The starting design is a 63-residue, three-helix minibinder set against a universal stress protein family protein from Bacteroidota. Every structure and outcome here is a computed prediction, and none rests on a binding measurement.

Target sequence: MKKILIPTDFTVESLQLIEYGILNYPNTKLDVVLVHGHRMPENKWGVINFSCKRQISNLTKENFIEAKNNFINEHKSEINSIELDLFTGINSVAFKNFCKQHQVEDAIIPKDQFLIFAHKNSFDPTFFMKRNIKNVVEVHLENPNREISRKKFSISNLLNL

Starting binder sequence: MSFDEIYKALEIYAKQQGRQARFYRDILNEIQRHYDSGDPAQIKEAWEIMQDLVDEFLERDQQ

The predicted pose of the binder on its target:
Amino acid sequence: MKKILIPTDFTVESLQLIEYGILNYPNTKLDVVLVHGHRMPENKWGVINFSCKRQISNLTKENFIEAKNNFINEHKSEINSIELDLFTGINSVAFKNFCKQHQVEDAIIPKDQFLIFAHKNSFDPTFFMKRNIKNVVEVHLENPNREISRKKFSISNLLNL
Amino acid sequence: MSFDEIYKALEIYAKQQGRQARFYRDILNEIQRHYDSGDPAQIKEAWEIMQDLVDEFLERDQQ
Repeated sequence: MKKILIPTDFTVESLQLIEYGILNYPNTKLDVVLVHGHRMPENKWGVINFSCKRQISNLTKENFIEAKNNFINEHKSEINSIELDLFTGINSVAFKNFCKQHQVEDAIIPKDQFLIFAHKNSFDPTFFMKRNIKNVVEVHLENPNREISRKKFSISNLLNL
Repeated sequence: MSFDEIYKALEIYAKQQGRQARFYRDILNEIQRHYDSGDPAQIKEAWEIMQDLVDEFLERDQQ
């Protein structure tokens, strides 16, 4: 049994990343943790009333939950469980604690901008995953919404590269 | 390029990342805090995080 961390934007399409988990870990059943970055509310009332469970419910549509359940049923020989969680920290120490709590040392992440984080408090946790996880597999997935040319605002130009 | 020059370049780029801009600003604030500590180990960490952010932004430009 191996536990792996995979980022999600809570779309049905993001479940595709779990298939790469199956391919990269063929000799063991997987416990999958789907992680979504989510900032804590800025105001005191928001922080006091914040619930990860409630916010996951707010961010997930029924079609995503149904697809997740169908996915696990279709892959019973490869997948033991799929768990959802939010990462709400702001630094690597918080992220290392998150990984310790979940007992994960392995991750599958998309290399491109495959995932879309549309909610104002959502963020892509892969920056922390790349930096803090022992074994990271980056996978290339097509992004049909790729933008053309960013020379005027490219980081290379800003750094004089 | 100096720390301040690289930091400003990353800050300019980060502001143009839409909904992700606040996330990248939080990372930049962490970099600055480590650097301003004066502690050699934290300054090393600041440069390491800085490099990771440069690499992240270079990848975003390729997409």

The binder's second and third helices meet around target Phe127, with nearby salt bridges to target Arg39, Glu42, Lys130 and Arg131. Its first and third helices hold a greasy stretch of the target's tail, including Ile155, Leu158 and Leu159. Each mutant carries swaps in the binder and is compared with the parent, the best design so far.

If p.Ile12Phe/p.Glu59Lys were adopted, would it be worth keeping for binding purposes?

Result: No, predicted binding declines, and the parent stays. In helix 1, Phe12 keeps the contact with target Leu158 and adds target Phe153. In helix 3, Lys59 gains a salt bridge to target Glu138 and a hydrogen bond to the backbone of target Lys111, but it turns a salt bridge with target Lys130 into a like-charge encounter. That repulsion may contribute, though neither swap is tested alone.

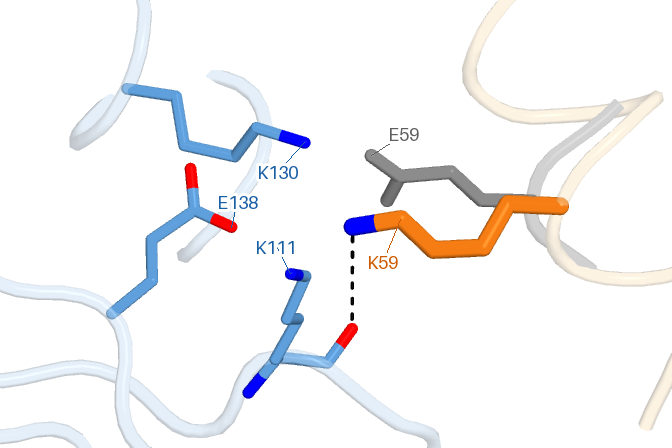
The p.Glu59Lys swap beside target Lys111, Lys130 and Glu138, with the old side chain gray, the new one orange and target residues blue. Only one of the repeated predictions is pictured each time, with dashes for its possible hydrogen bonds; the text goes by what most predictions agree on, which may be fewer bonds.

Is the p.Glu56Asp mutant predicted to be the better binder here?

Result: No, it is predicted worse and is dropped. The shorter acid in helix 3 still touches target Phe127 but no longer pairs with target Lys130. Aspartate offers less nonpolar surface and favors helices less than glutamate, and either could hurt beside an aromatic ring.

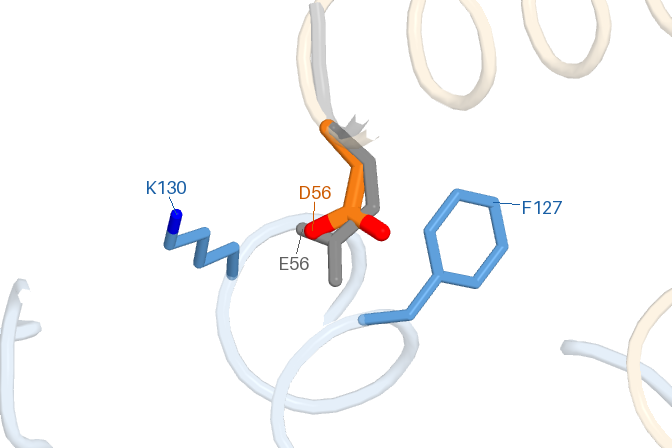
The p.Glu56Asp swap with target Phe127 and Lys130.

Does p.Glu30Arg/p.Phe57Thr enhance modelled binding to the target?

Result: No, it sharply reduces it, and no reliable pose emerges. In the parent, which stays, Glu30 of helix 2 rests on target Asn91 and Phe57 of helix 3 on target Ile155. Reversing a charge and shrinking a large hydrophobe could each be damaging, and their effects cannot be separated.

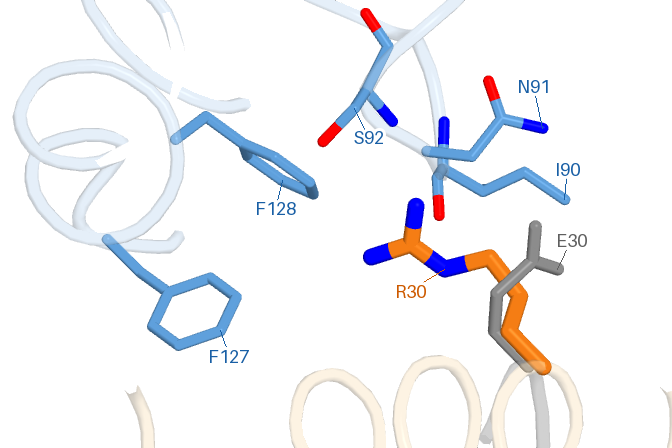
The p.Glu30Arg swap laid onto the parent's pose, near target Asn91, Ser92 and Phe127.

What's the likely effect of p.Asp52Pro/p.Glu56Pro?

Result: Likely a large loss in predicted binding, so both swaps are discarded. The original acids flank target Phe127 and pair with target Arg131 and Lys130, respectively. Proline cannot donate a backbone hydrogen bond, so two of them probably disrupt helix 3. The mutant has no dependable placement.

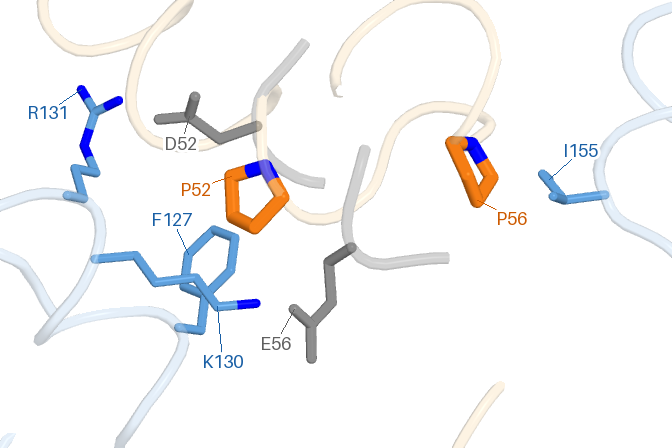
The p.Asp52Pro/p.Glu56Pro swaps laid onto the parent's pose, with target Phe127, Lys130 and Arg131.

Would p.Gln16Thr/p.Phe23His be worth keeping for binding purposes?

Result: Yes, predicted binding improves, and this mutant becomes the parent. Thr16 in helix 1 touches target Phe153, as glutamine did. His23 in helix 2 lets go of target Phe127, keeps target Phe123 and Phe128, and adds a hydrogen bond to the backbone of target Asp124. A polar ring plausibly suits an aromatic site with exposed backbone, although the gain belongs to the pair.

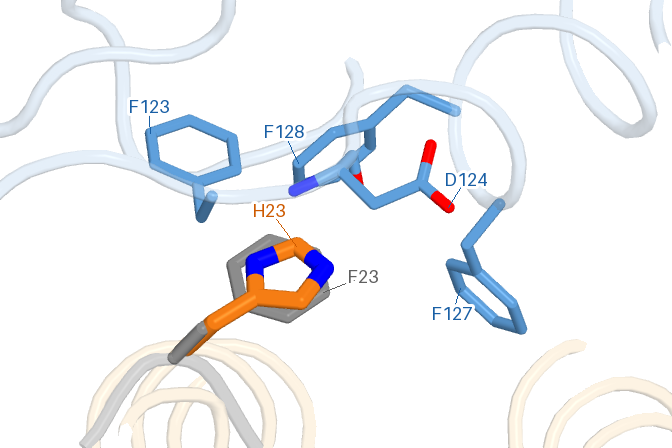
The p.Phe23His swap among target Phe123, Asp124, Phe127 and Phe128.

Is p.Leu53Val/p.Leu58Asp predicted to give the better binder?

Result: No, it is predicted far worse, with no trustworthy pose, and the parent stands. These helix 3 leucines lie against target Phe127 and Ile155, respectively. Valine has less reach and aspartate puts a charge beside a hydrophobe, so either could spoil the fit.

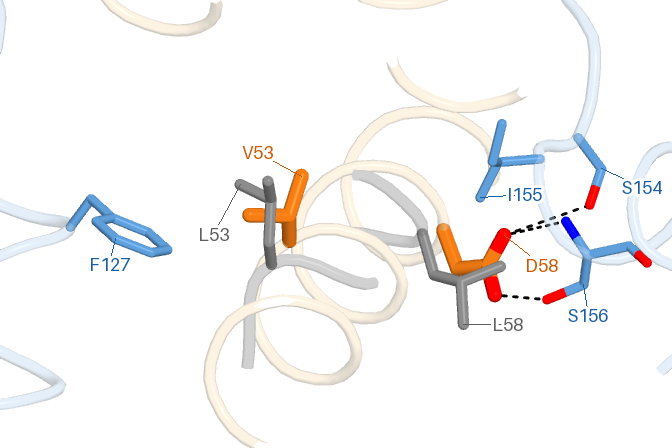
The p.Leu58Asp and p.Leu53Val swaps with target Ile155 and Phe127.

Does the p.Leu10Phe mutant enhance predicted binding?

Result: No, it greatly reduces it and is set aside. Leu10 in helix 1 only grazes target Ile155, whereas phenylalanine presses against it. Elsewhere, binder Ala9 loses target Leu159, and binder Glu56 loses target Phe127 and Lys130. The larger ring may shift the helical bundle, adding local contact at the expense of overall fit.

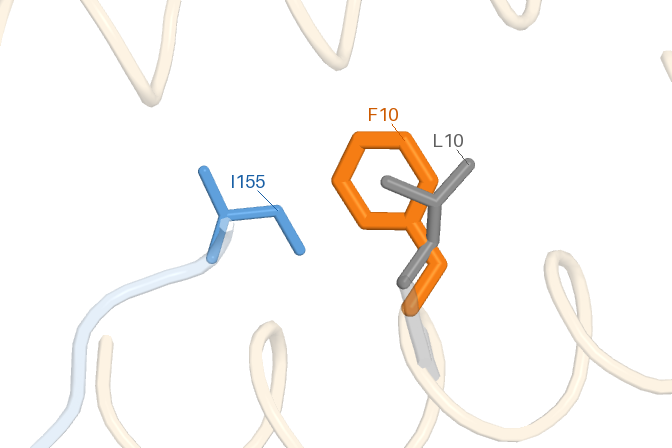
The p.Leu10Phe swap beside target Ile155.

What's the likely effect of p.His23Ser?

Result: Likely a steep fall in computed binding, so His23 stays. Serine still touches target Phe123 but loses both target Phe128 and the hydrogen bond to the backbone of target Asp124. Polarity alone seems insufficient here, and a ring is probably needed to fill the space.

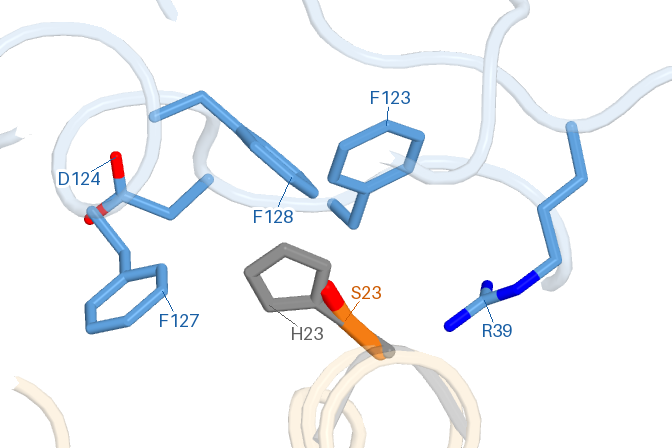
The p.His23Ser swap with target Phe123, Asp124 and Phe128.

If p.Arg60Glu were adopted, would it be worth keeping?

Result: No, predicted binding declines severely, and the swap is rejected. Arg60, late in helix 3, lies along target Gln113 and hydrogen-bonds to it. A shorter acid may lose that grip and be repelled by neighboring target Asp112, but the mutant's pose is too uncertain to confirm this.

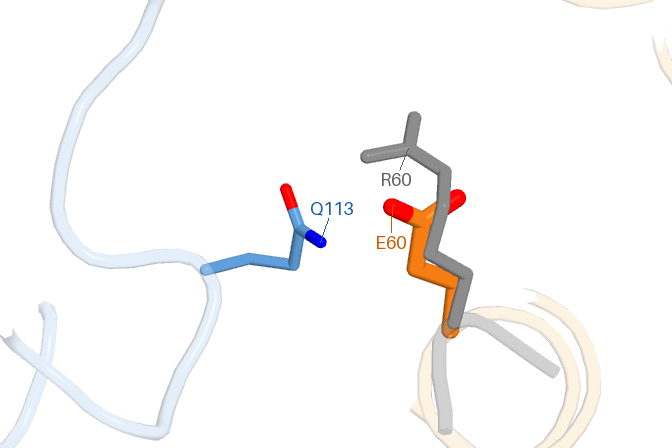
The p.Arg60Glu swap beside target Gln113.

Is the p.Arg19Tyr mutant predicted to bind better?

Result: No, it is predicted comparable, and the parent is retained. From the loop after helix 1, tyrosine keeps the contact with target Ala118 and adds target Lys120, but gives up arginine's hydrogen bond to the Ala118 backbone. The exchange appears roughly even.

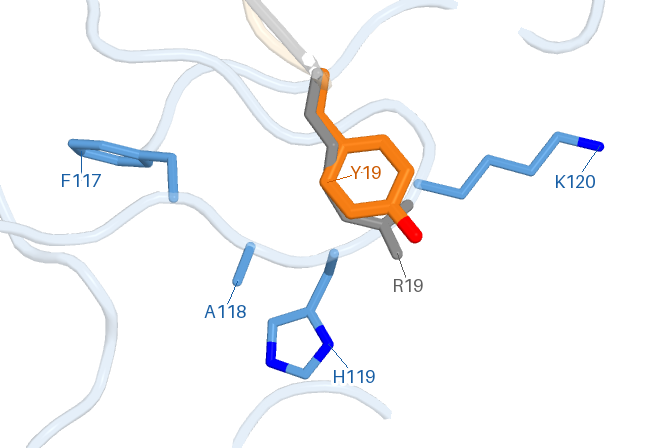
The p.Arg19Tyr swap near target Ala118 and Lys120.

Does p.Gln63Lys enhance binding in the model?

Result: No, it reduces modelled binding and is not kept. The binder's last residue leaves target Gln113, forms a salt bridge with target Asp112 and makes a backbone hydrogen bond to target Arg146. Meanwhile, binder Asp61 loses a backbone hydrogen bond to target Lys151. These changes do not clearly explain the decline, but they show that a new salt bridge guarantees nothing.

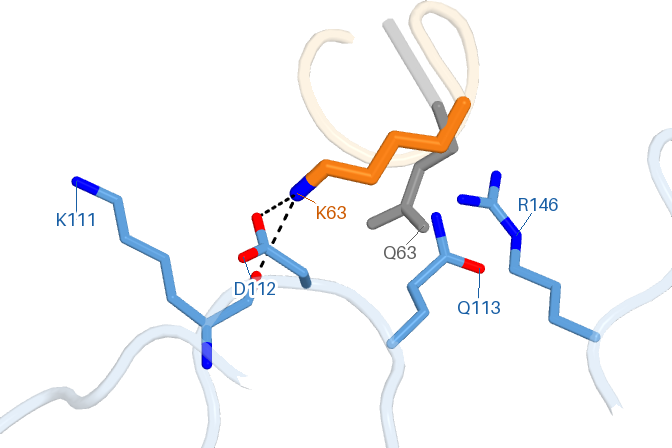
The p.Gln63Lys swap with target Asp112, Gln113 and Arg146.

What's the likely effect of p.Glu30Leu?

Result: Likely a major loss in predicted binding, and the parent stays. Glu30 now rests on target Asn91 and hydrogen-bonds to both the side chain and the backbone of target Ser92. Leucine's side chain can make neither bond, and the mutant finds no convincing pose. Together with the earlier arginine mutant, this suggests that the site wants a hydrogen-bond acceptor.

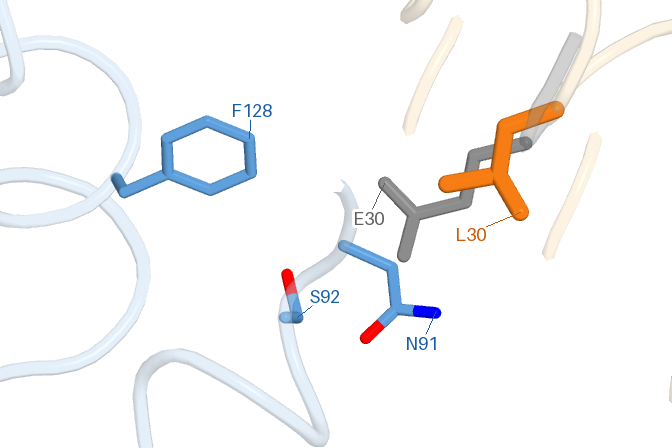
The p.Glu30Leu swap near target Asn91 and Ser92.

Would adopting p.Arg33Gln be worthwhile for binding?

Result: Yes, predicted binding improves, making this the new parent. Arg33 in helix 2 only brushes target Asn91, and glutamine makes no lasting contact with the target. The contacts do not explain the gain, though removing a positive charge might help near a rather basic surface.

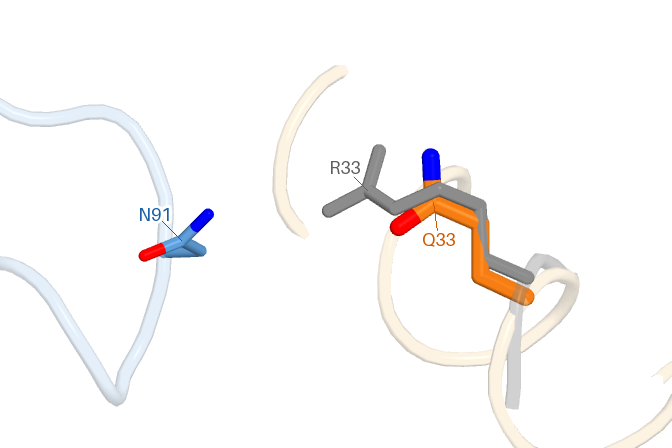
The p.Arg33Gln swap near target Asn91.

Is the p.Arg19Pro/p.His34Asn mutant predicted to be the better binder?

Result: No, it is predicted worse, and neither swap is kept. Pro19 still touches target Ala118 but loses the hydrogen bond to its backbone, while position 34 in helix 2 makes no steady contact before or after. Tyrosine gave up the same bond without penalty, so proline's rigidity or small size, or an indirect effect of Asn34, is a likelier cause.

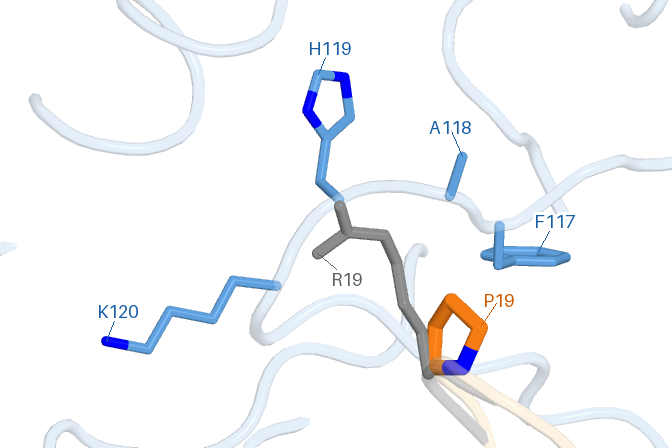
The p.Arg19Pro swap near target Phe117, Ala118 and Lys120.

Does p.Glu56Val enhance predicted binding to the target?

Result: No, it is essentially unaltered, and Glu56 stays. Valine keeps target Phe127 and gives up the salt bridge to target Lys130, while binder Arg60 gains one to target Asp112. Aspartate lost the same bridge and fared worse, which suggests that nonpolar cover for Phe127 matters more here than charge.

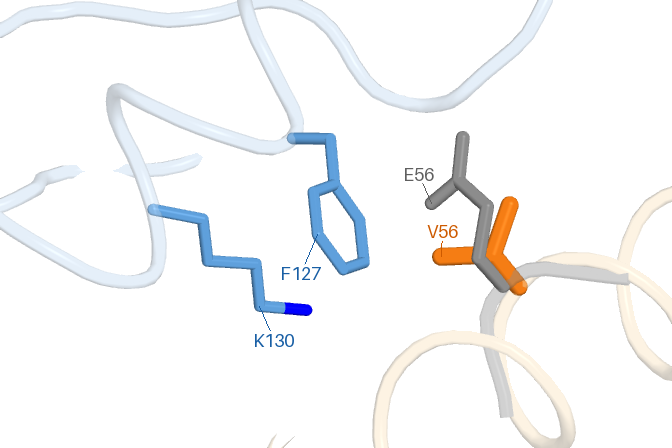
The p.Glu56Val swap with target Phe127 and Lys130.

What's the likely effect of p.Ile12Glu?

Result: Likely a gain in predicted binding, and the mutant becomes the parent. Isoleucine rests on target Phe153 and Leu158, whereas glutamate only skims Leu158. Elsewhere, binder Tyr13 and Asp61 gain target Ser154, binder Ile27 gains target Phe128, and binder Thr16 loses target Phe153. A polar residue at this edge may let the interface settle better. Hydrophobic contact from position 12 appears dispensable.

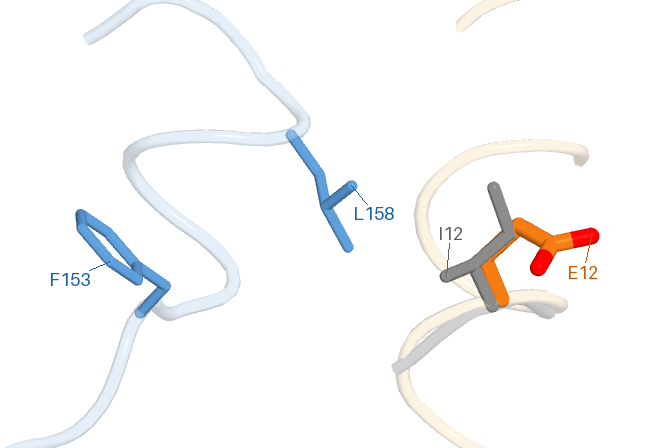
The p.Ile12Glu swap beside target Phe153 and Leu158.

If p.Ile49Lys were adopted, would it be worth keeping for binding purposes?

Result: No, predicted binding drops steeply, no credible pose remains, and the swap is discarded. Ile49 in helix 3 lies against target Phe127 and Arg131. Lysine would bring a positive charge to a greasy spot beside another positive charge, probably a poor match on both grounds.

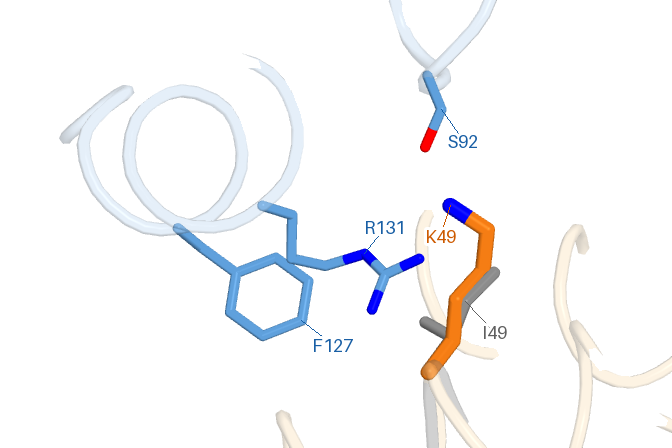
The p.Ile49Lys swap laid onto the parent's pose, with target Phe127 and Arg131.

Is the p.Ala9Phe mutant predicted to be the better binder here?

Result: No, it is predicted worse, so Ala9 stays. The small helix 1 residue sits against target Leu158 and Leu159, while phenylalanine keeps only Leu158. Binder Tyr13 also loses target Ser154 and Leu158, suggesting that the ring props the target's tail away.

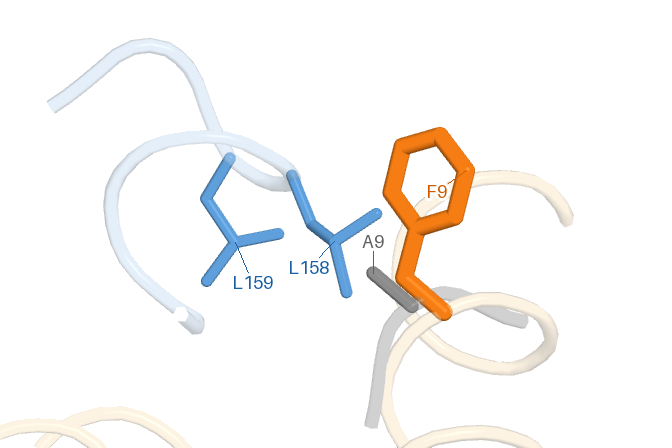
The p.Ala9Phe swap with target Leu158 and Leu159.

Does the p.Leu53Met mutant enhance computed binding?

Result: No, it reduces it greatly, and the parent is kept. Methionine still touches target Phe127, and the other changes are modest: binder Thr16 regains target Phe153 and binder Asp61 loses target Ser154. The contacts do not account for so large a fall. Leucine's particular shape may matter, since the mutant containing Val53 also fared badly.

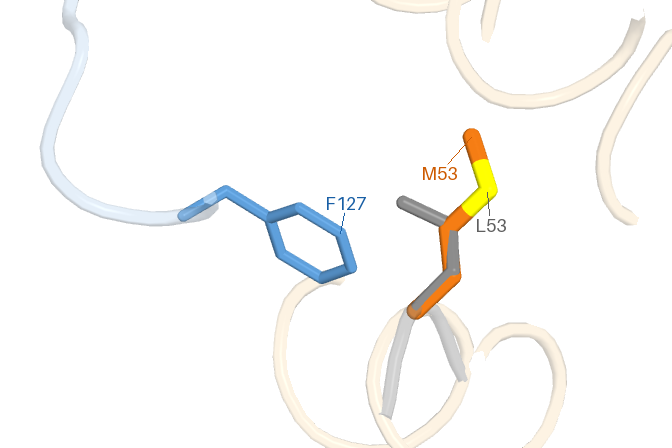
The p.Leu53Met swap against target Phe127.

The best design overall carries p.Ile12Glu/p.Gln16Thr/p.Phe23His/p.Arg33Gln. It is predicted to bind far better than the starting design, with a confidently modelled interface.

Final binder sequence: MSFDEIYKALEEYAKTQGRQARHYRDILNEIQQHYDSGDPAQIKEAWEIMQDLVDEFLERDQQ

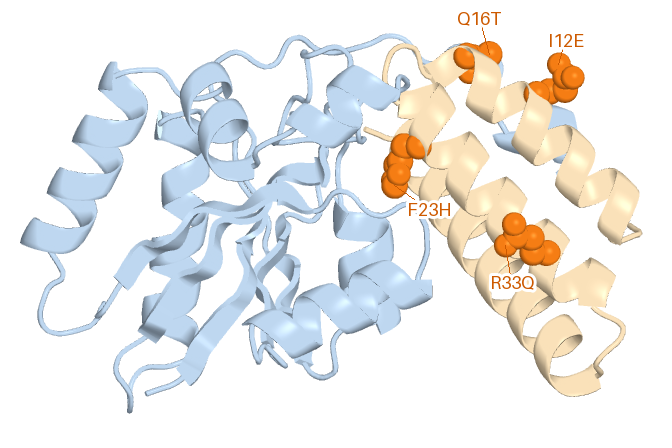
The final complex, with the target pale blue, the binder pale orange and the side chains that differ from the start shown as orange spheres.

The predictions favor a binder that fits two hydrophobic patches closely. Around target Phe123, Phe127 and Phe128, they favor a ring at binder position 23, best seen as histidine bonding to the target's Asp124 backbone, along with Ile49, Leu53 and glutamate or valine at 56. Against target Ile155, Leu158 and Leu159, they favor a small Ala9 and an unenlarged Leu10. Binder Phe57 and Leu58 probably help there too, though each was changed only as part of a pair.

Around these patches, the predictions favor binder Glu30 for hydrogen bonds to target Ser92, and binder Arg60 against target Gln113. At the binder's margins, they prefer glutamate at 12 and glutamine at 33 and 63, and accept arginine or tyrosine at 19. They argue against prolines in helix 3, new charges on the central hydrophobic contacts, extra bulk at 9 or 10, and assuming that an added contact means a better binder.